# Designing a nanobody against a DUF3630 family protein

The target is a DUF3630 family protein from Pseudomonadota; the sequence used may cover just one domain.

Target sequence: MAKTYLFLKPSELPLSASDLSAESVSPIGAEEVATCLKQALPSLAWSSPTEASGETENGWVEFSQPGEGSTRSLALRCSLRSDYSSLVQSLCDRFGWVAFDQTPMMFQPHRIPTAV

The site combines strand residues, including Thr4, Leu6 and Phe100, with loops bearing Ala17 to Val25, Arg72 and Gln102 to Pro104. The binder is a 113-residue nanobody, numbered sequentially along its chain.

Starting nanobody: DVQLQASGGGSVQAGGSLRLSCVASQNVSDFFLMGWYRQVPGSQRERVALIILDLAIPAGSVEGRFTISRDNAKNSIYLQMNNLKPEDSAVYYCRAGNSGVYWGQGTQVTVSS

A model of the two together, with the target as the first chain:
Amino acid sequence: MAKTYLFLKPSELPLSASDLSAESVSPIGAEEVATCLKQALPSLAWSSPTEASGETENGWVEFSQPGEGSTRSLALRCSLRSDYSSLVQSLCDRFGWVAFDQTPMMFQPHRIPTAV
Amino acid sequence: DVQLQASGGGSVQAGGSLRLSCVASQNVSDFFLMGWYRQVPGSQRERVALIILDLAIPAGSVEGRFTISRDNAKNSIYLQMNNLKPEDSAVYYCRAGNSGVYWGQGTQVTVSS
């Protein structure tokens, strides 16, 4: 089994989980995601414009924008055996993204994760 | 206002399966967070599963047995319940939104041993 985190781009910060909507969540397109991930994680291998994977100091990661042609989210699939919370937090801090794990906890830039 | 219509409950023996459906009066793609909850008499509603866009998040107690999914074309979310146990017996409610909570009418699930 793998863990999944879902990243979203809020229109304004901070974002409450109660405020998730088309008004509060901006599109995050593949070109923008690729620019951000190449900057933060330059060692990732890109198998398509929307799929990248590689080894990080936290462990193996797989990024993708799956679903219904979604321009609103970025998925990170990663190993159950490692703690990826610091990587997730750092991406949120750096790019102004929020993220959700499967417990669920919500990550926001420069804030301690909170329960959803 | 949003109307949510839950269906698919019923009686089943332990080890059986049921699939719950929840149809929304509005486009479900407008709700980034939806979910299923359950309640037994005398208790608060318990989260069973959430879905945030396409991220499915089953509660730990049902992980591996229950699967939440979303079908925007059918304006619906689903809960596939496998390997049912007597402790899964409850009224199941679908939910849309987070703080502006919209609940469906409950659908009864009864699991006999």
């Amino acid at each position: 089994m793998a863990k999944t985190y879902l990243f979203l781009k809020p229109s304004e910060l901070p974002l409450s989980a109660s405020d998730l909507s088309a008004e509060s969540v901006s599109p995050i397109g593949a070109e923008e995601v690729a620019t951000c991930l190449k900057q933060a994680l330059p060692s990732l291998a890109w198998s398509s414009p929307t799929e990248a994977s590689g080894e990080t100091e936290n462990g193996w990661v797989e990024f993708s924008q799956p679903g219904e042609g979604s321009t609103r989210s970025l998925a990170l699939r990663c190993s159950l055996r490692s703690d990826y919370s610091s990587l997730v937090q750092s991406l949120c801090d750096r790019f102004g993204w929020v993220a959700f794990d499967q417990t669920p906890m919500m990550f926001q830039p420069h804030r301690i994760p909170t329960a959803v | 206002d949003v109307q949510l219509q839950a269906s698919g409950g019923g009686s089943v023996q332990a080890g059986g399966s049921l699939r719950l459906s929840c149809v929304a009066s509005q486009n479900v793609s407008d709700f980034f967070l939806m979910g299923w909850y359950r309640q037994v008499p005398g208790s608060q509603r318990e989260r069973v599963a959430l879905i945030i866009l396409d991220l499915a998040i089953p509660a730990g107690s049902v992980e591996g047995r229950f699967t939440i999914s979303r079908d925007n074309a059918k304006n619906s979310i689903y809960l596939q319940m496998n390997n049912l146990k007597p402790e899964d017996s409850a009224v199941y409610y679908c939910r849309a939104g987070n703080s502006g909570v919209y609940w469906g009418q409950g659908t009864q699930v009864t699991v006999s041993s």

All structures and binding effects here are inferred by computation, not observed. Each step alters the parent, the best design so far, and is compared with it.

## Step 1: L50Y and L53F

In the binder's CDR2, Leu50 grazes target Pro104 and Val116, while Leu53 packs against target Leu6. Making both aromatic is predicted to be severely damaging. No reliable binding pose emerges; either ring may be too bulky.

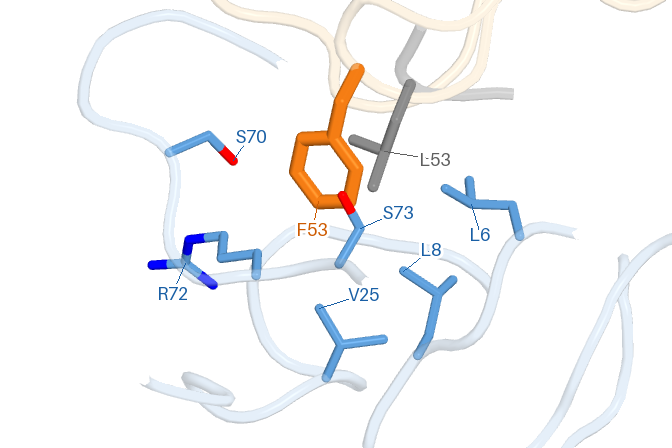
L53F near target Leu6, Leu8 and Arg72, with the old side chain gray, the new one orange and target residues blue. Here and below, any dashes link polar atoms that lie close in one sampled model; a bond that most other predictions lack is treated as absent in the text.

## Step 2: L50F

Binder Leu50, at the edge of target Pro104 and Val116, now changes alone. Phenylalanine is expected to reduce affinity. The pose is again uncertain, suggesting that this position accommodates rings poorly.

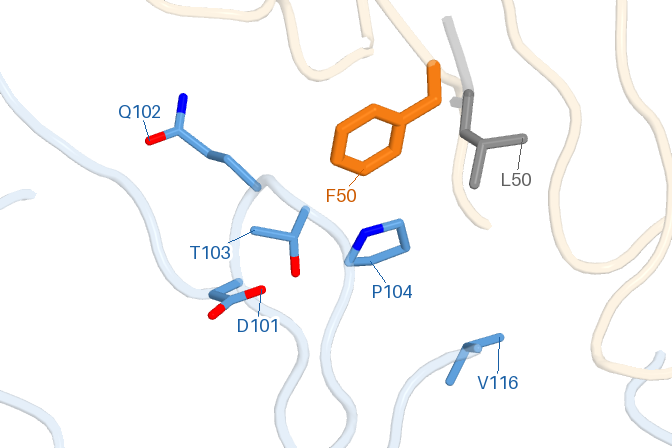
L50F beside target Pro104 and Val116.

## Step 3: D54E and S99K

Binder Asp54 in CDR2 skims target Leu6, Pro66 and Ser73, and Ser99 in CDR3 brushes target Ser18. The double substitution is predicted to bind better and becomes the parent.

Glu54 remains peripheral, but Lys99 forms a salt bridge with target Glu23. That charge pair is a plausible cause, although this step cannot separate the substitutions.

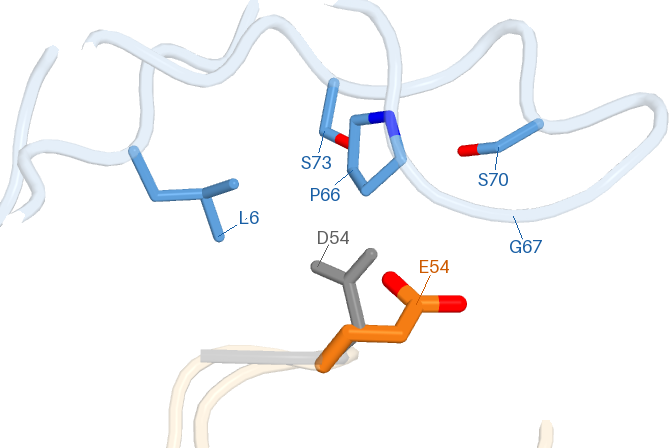
D54E near target Pro66, Ser70 and Ser73.

## Step 4: F32L and I52K

Binder Phe32 in CDR1 rests on target Leu20, Ser21, Ala22, Val25 and Arg72; Ile52 in CDR2 lies against target Phe100. This variant is expected to be a much weaker binder, and it has no dependable pose. Placing a charge against Phe100 could be costly, but the smaller residue at 32 might also contribute.

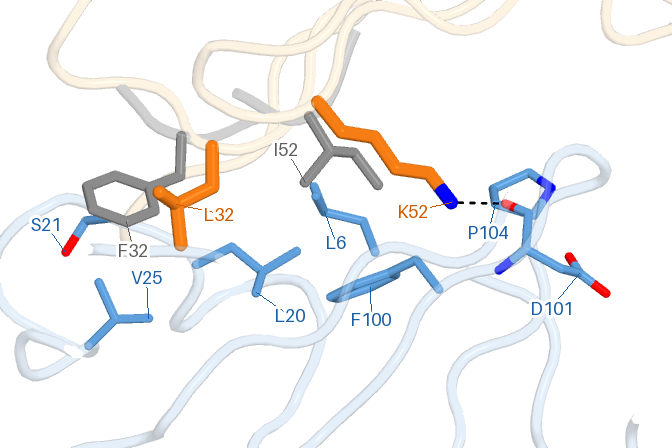
F32L and I52K with target Leu20, Val25 and Phe100.

## Step 5: F32I

Isoleucine alone replaces binder Phe32 on the target's Leu20 to Val25 loop and Arg72. The substitution is predicted to be tolerated, with no clear gain, so the parent stays.

Ile32 keeps the loop contacts and loses Arg72, which instead hydrogen-bonds with binder Ser29 through a backbone group. A ring seems dispensable here, making Lys52 the likelier problem in step 4.

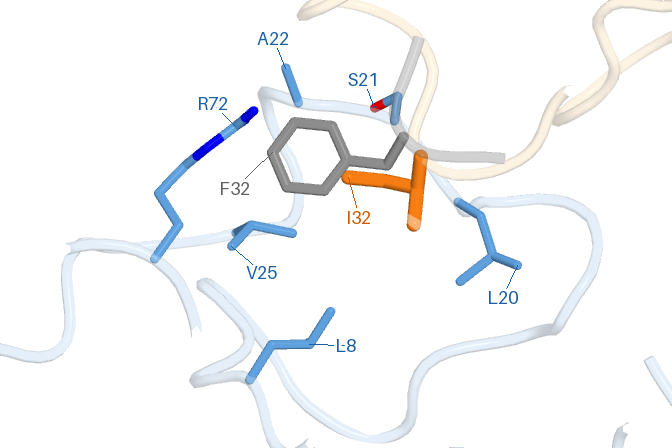
F32I against target Leu20, Ala22, Val25 and Arg72.

## Step 6: E54D

Binder Glu54, lightly touching target Pro66, Ser70 and Ser73, reverts to aspartate. Predicted affinity is essentially unchanged, and the parent keeps Glu54. Asp54 only grazes Pro66. Since either acid serves, Lys99 probably supplied the gain in step 3.

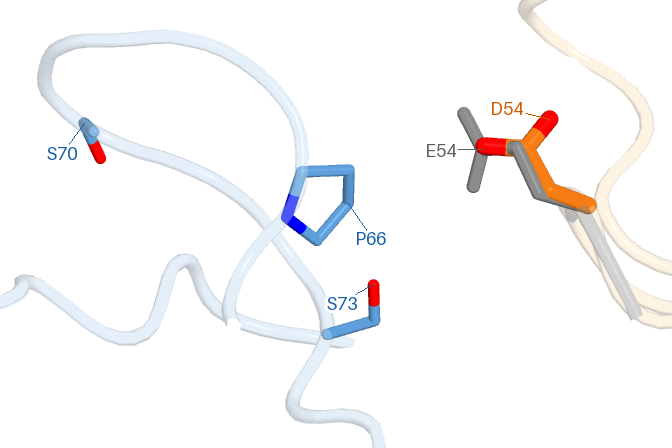
E54D beside target Pro66, Ser70 and Ser73.

## Step 7: F32Y

This substitution adds a hydroxyl to binder Phe32, which lies between the target's Leu20 loop and Arg72. The variant is expected to bind about as well as the parent and is not adopted.

Tyr32 preserves the packing and hydrogen-bonds to Arg72, while binder framework residue Arg47 loses its bond to the target's Thr103 backbone. An added hydrogen bond need not bring a net benefit.

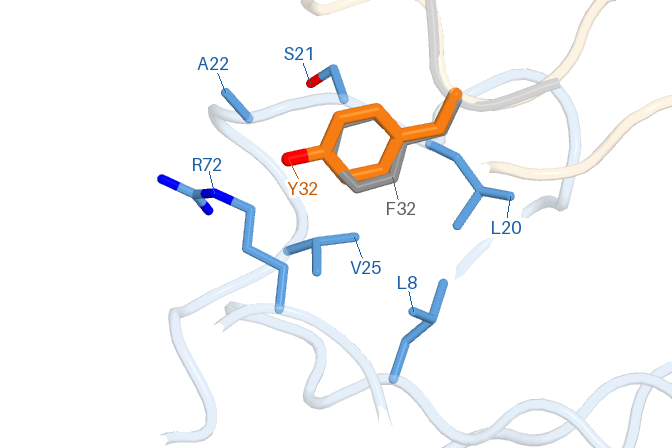
F32Y with target Leu20, Val25 and Arg72.

## Step 8: A56Y and K99Y

In the parent, CDR2 residue Ala56 just reaches target Gln102, and Lys99 pairs with target Glu23. Tyrosine at both positions is expected to reduce affinity sharply.

Tyr56 still makes little contact, and Tyr99 settles on target Ala22, giving up the salt bridge. The lost charge pair may matter, but so may the bulk at 56.

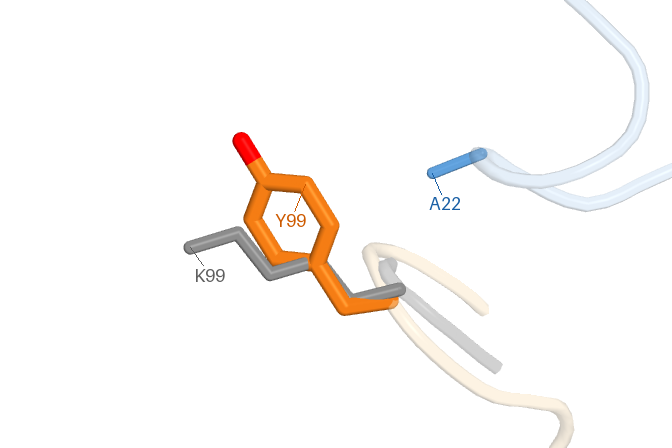
K99Y near target Ala22, with the old binder laid onto the new pose.

## Step 9: L53A and K99S

Binder Leu53 packs on target Leu6, and Lys99 bridges to target Glu23. Shortening both is predicted to be highly damaging, leaving no credible pose. The starting design had a defined pose with Ser99, which points toward lost hydrophobic bulk at 53 as part of the cause.

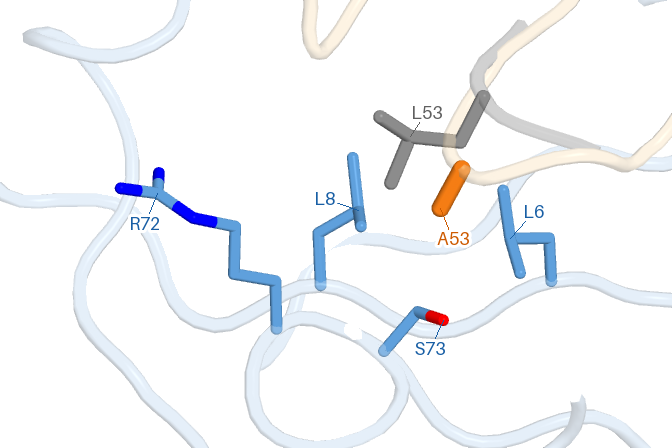
L53A near target Leu6, Leu8 and Arg72.

## Step 10: F32V and N98Q

Binder Phe32 covers the target's Leu20 loop and Arg72, while CDR3 residue Asn98 skirts target Ser18, Leu20 and Ser21. Together the substitutions are predicted to be tolerated without improving on the parent, which is retained.

Val32 still packs on Leu20, Ser21 and Val25, and Gln98 on Ser21. The Lys99 salt bridge disappears, perhaps offset by new contacts from binder Ser29 and Leu53 to Arg72.

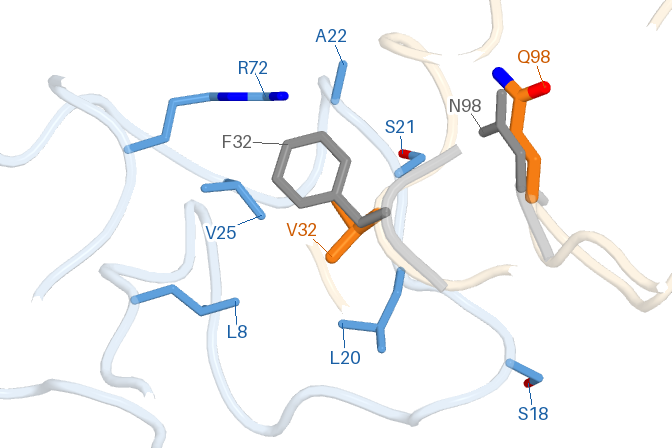
F32V and N98Q along target Ser18, Leu20, Ser21 and Val25.

## Step 11: I57L and K99N

Binder Ile57 in CDR2 sits on target Gln102 and Pro104, and Lys99 pairs with target Glu23. The variant is predicted to bind far worse, with no trustworthy pose. Step 10 lost the salt bridge at no net cost, so altered branching at 57 may contribute, though neither substitution is isolated.

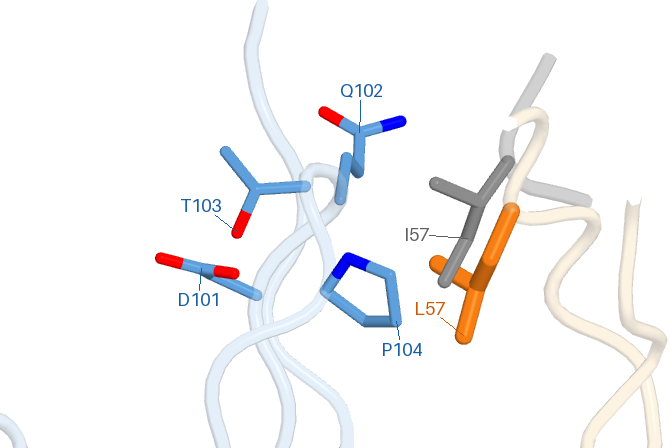
I57L beside target Gln102 and Pro104.

## Step 12: D30A

Binder Asp30 in CDR1 makes only glancing contact with target Leu20, Ser21 and Ala22. Alanine is predicted to be neutral, and Asp30 is kept. Ala30 has no persistent target contact, so the acid apparently contributes little in this parent.

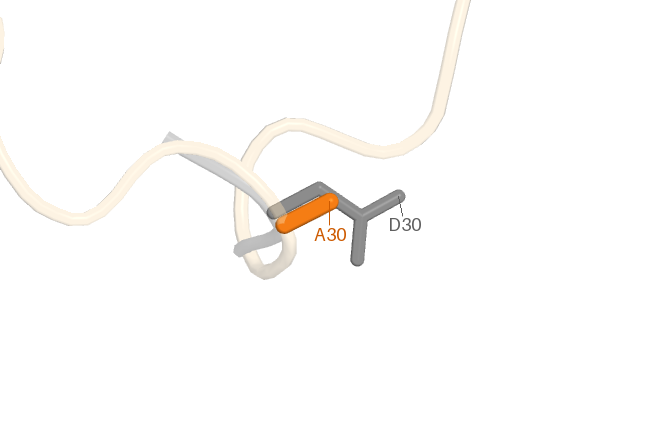
D30A, with no target residue close enough to be drawn.

## Step 13: F32S and L33W

Binder Phe32 lies on the target's Leu20 loop and Arg72, and its neighbor Leu33 now rests on target Ala17. Serine and tryptophan here are expected to make a far weaker binder. No convincing pose is found. Serine may strip away needed nonpolar surface, tryptophan may crowd the loop, or both.

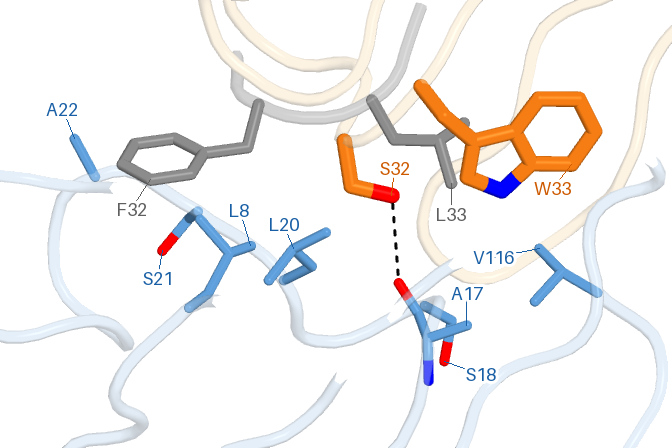
F32S and L33W near target Ala17, Leu20 and Ser21.

## Step 14: G97W

Binder Gly97 in CDR3 scarcely contacts target Ser18 and Leu20. Tryptophan is predicted to be advantageous, and this variant becomes the parent.

Trp97 packs on Ser18, plausibly covering surface that glycine left open. Elsewhere, binder Ser29 gains a backbone hydrogen bond with target Arg72, Leu53 trades target Leu6 for Arg72, and Arg47 switches from the target's Thr103 backbone to that of Val116. These adjustments may share in the effect.

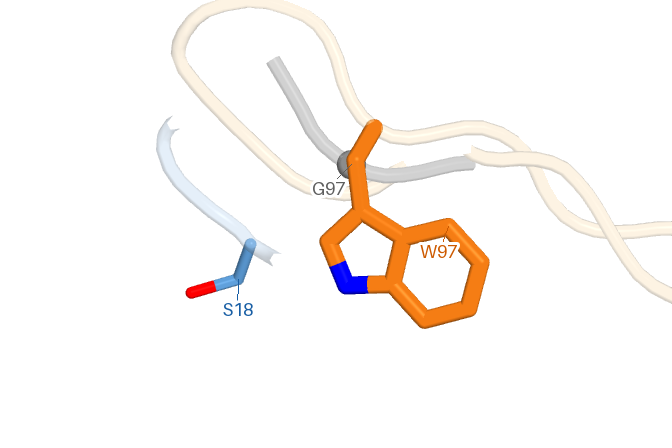
G97W beside target Ser18.

## Step 15: L55I

Binder Leu55 in CDR2 nestles among target Thr4, Leu6, Phe100 and Gln102. Its isomer isoleucine is expected to reduce affinity greatly.

The pose shifts: Ile55 touches Leu6 and Pro66, and binder Phe32 moves onto Phe100. Because the two side chains are equal in size, shape is the likely issue, with branching next to the backbone fitting this spot poorly.

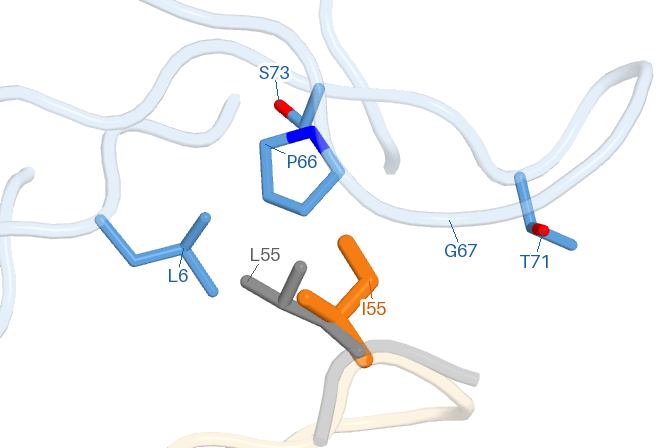
L55I near target Leu6 and Pro66, with the old binder laid onto the new pose.

## Step 16: V28T and S29F

In CDR1, binder Val28 has no lasting target contact, and Ser29 makes a backbone hydrogen bond with target Arg72. The pair of substitutions is expected to enhance affinity and is carried forward.

Thr28 stays clear of the target. Phe29 keeps the hydrogen bond and packs on Arg72, while binder Asp30 gains a salt bridge to Arg72 and packs on target Ala22. Aromatic rings pair well with arginine, so Phe29 is the likelier contributor, though it is not tested alone.

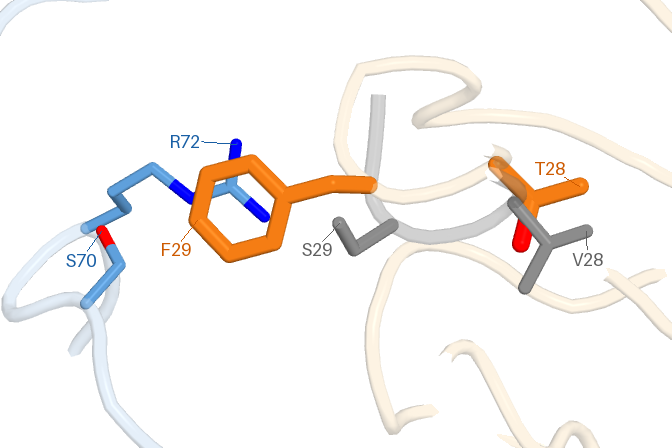
V28T and S29F near target Ser70 and Arg72.

## The resulting design

The best design comes from step 16 and carries V28T, S29F, D54E, G97W and S99K. It is predicted to bind far better than the starting nanobody, with a confidently modelled interface.

Final nanobody: DVQLQASGGGSVQAGGSLRLSCVASQNTFDFFLMGWYRQVPGSQRERVALIILELAIPAGSVEGRFTISRDNAKNSIYLQMNNLKPEDSAVYYCRAWNKGVYWGQGTQVTVSS

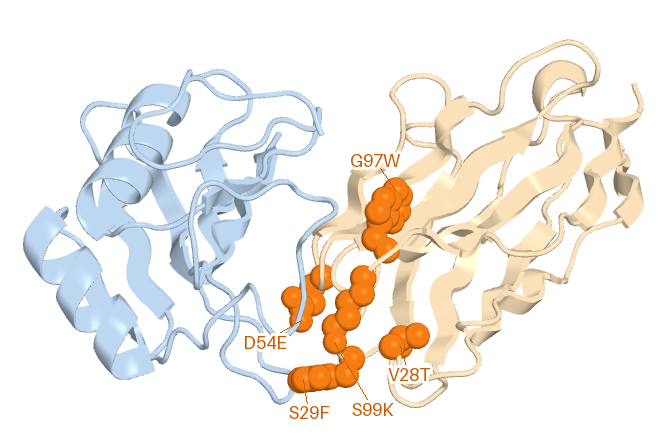
The final complex, with the target pale blue, the binder pale orange and side chains that differ from the start as orange spheres.

## What this target wants from a binder

The predictions favor a closely fitted hydrophobic CDR2: Leu55 among target Thr4, Leu6, Phe100 and Gln102, Ile52 on Phe100, and Ile57 on Gln102 and Pro104. The evidence is firmest for Leu55, the only one of these changed alone. Binder position 54 accepts either acid.

On the target's loops, they favor binder Trp97 over Ser18 and a positive Lys99 opposite Glu23. Target Arg72 is surrounded by binder Phe29, Asp30 and Leu53. Binder position 32, on target Leu20 and Val25, accepts phenylalanine, tyrosine or isoleucine, and valine alongside N98Q.

The predictions disfavor rings at binder position 50 and isoleucine at 55. More tentatively, because they appear only in pairs, they argue against lysine at 52, alanine or phenylalanine at 53, tyrosine at 56, leucine at 57, serine at 32 and tryptophan at 33. The predicted gains come from elaborating lightly engaged CDR1 and CDR3 positions while leaving the hydrophobic CDR2 residues in place.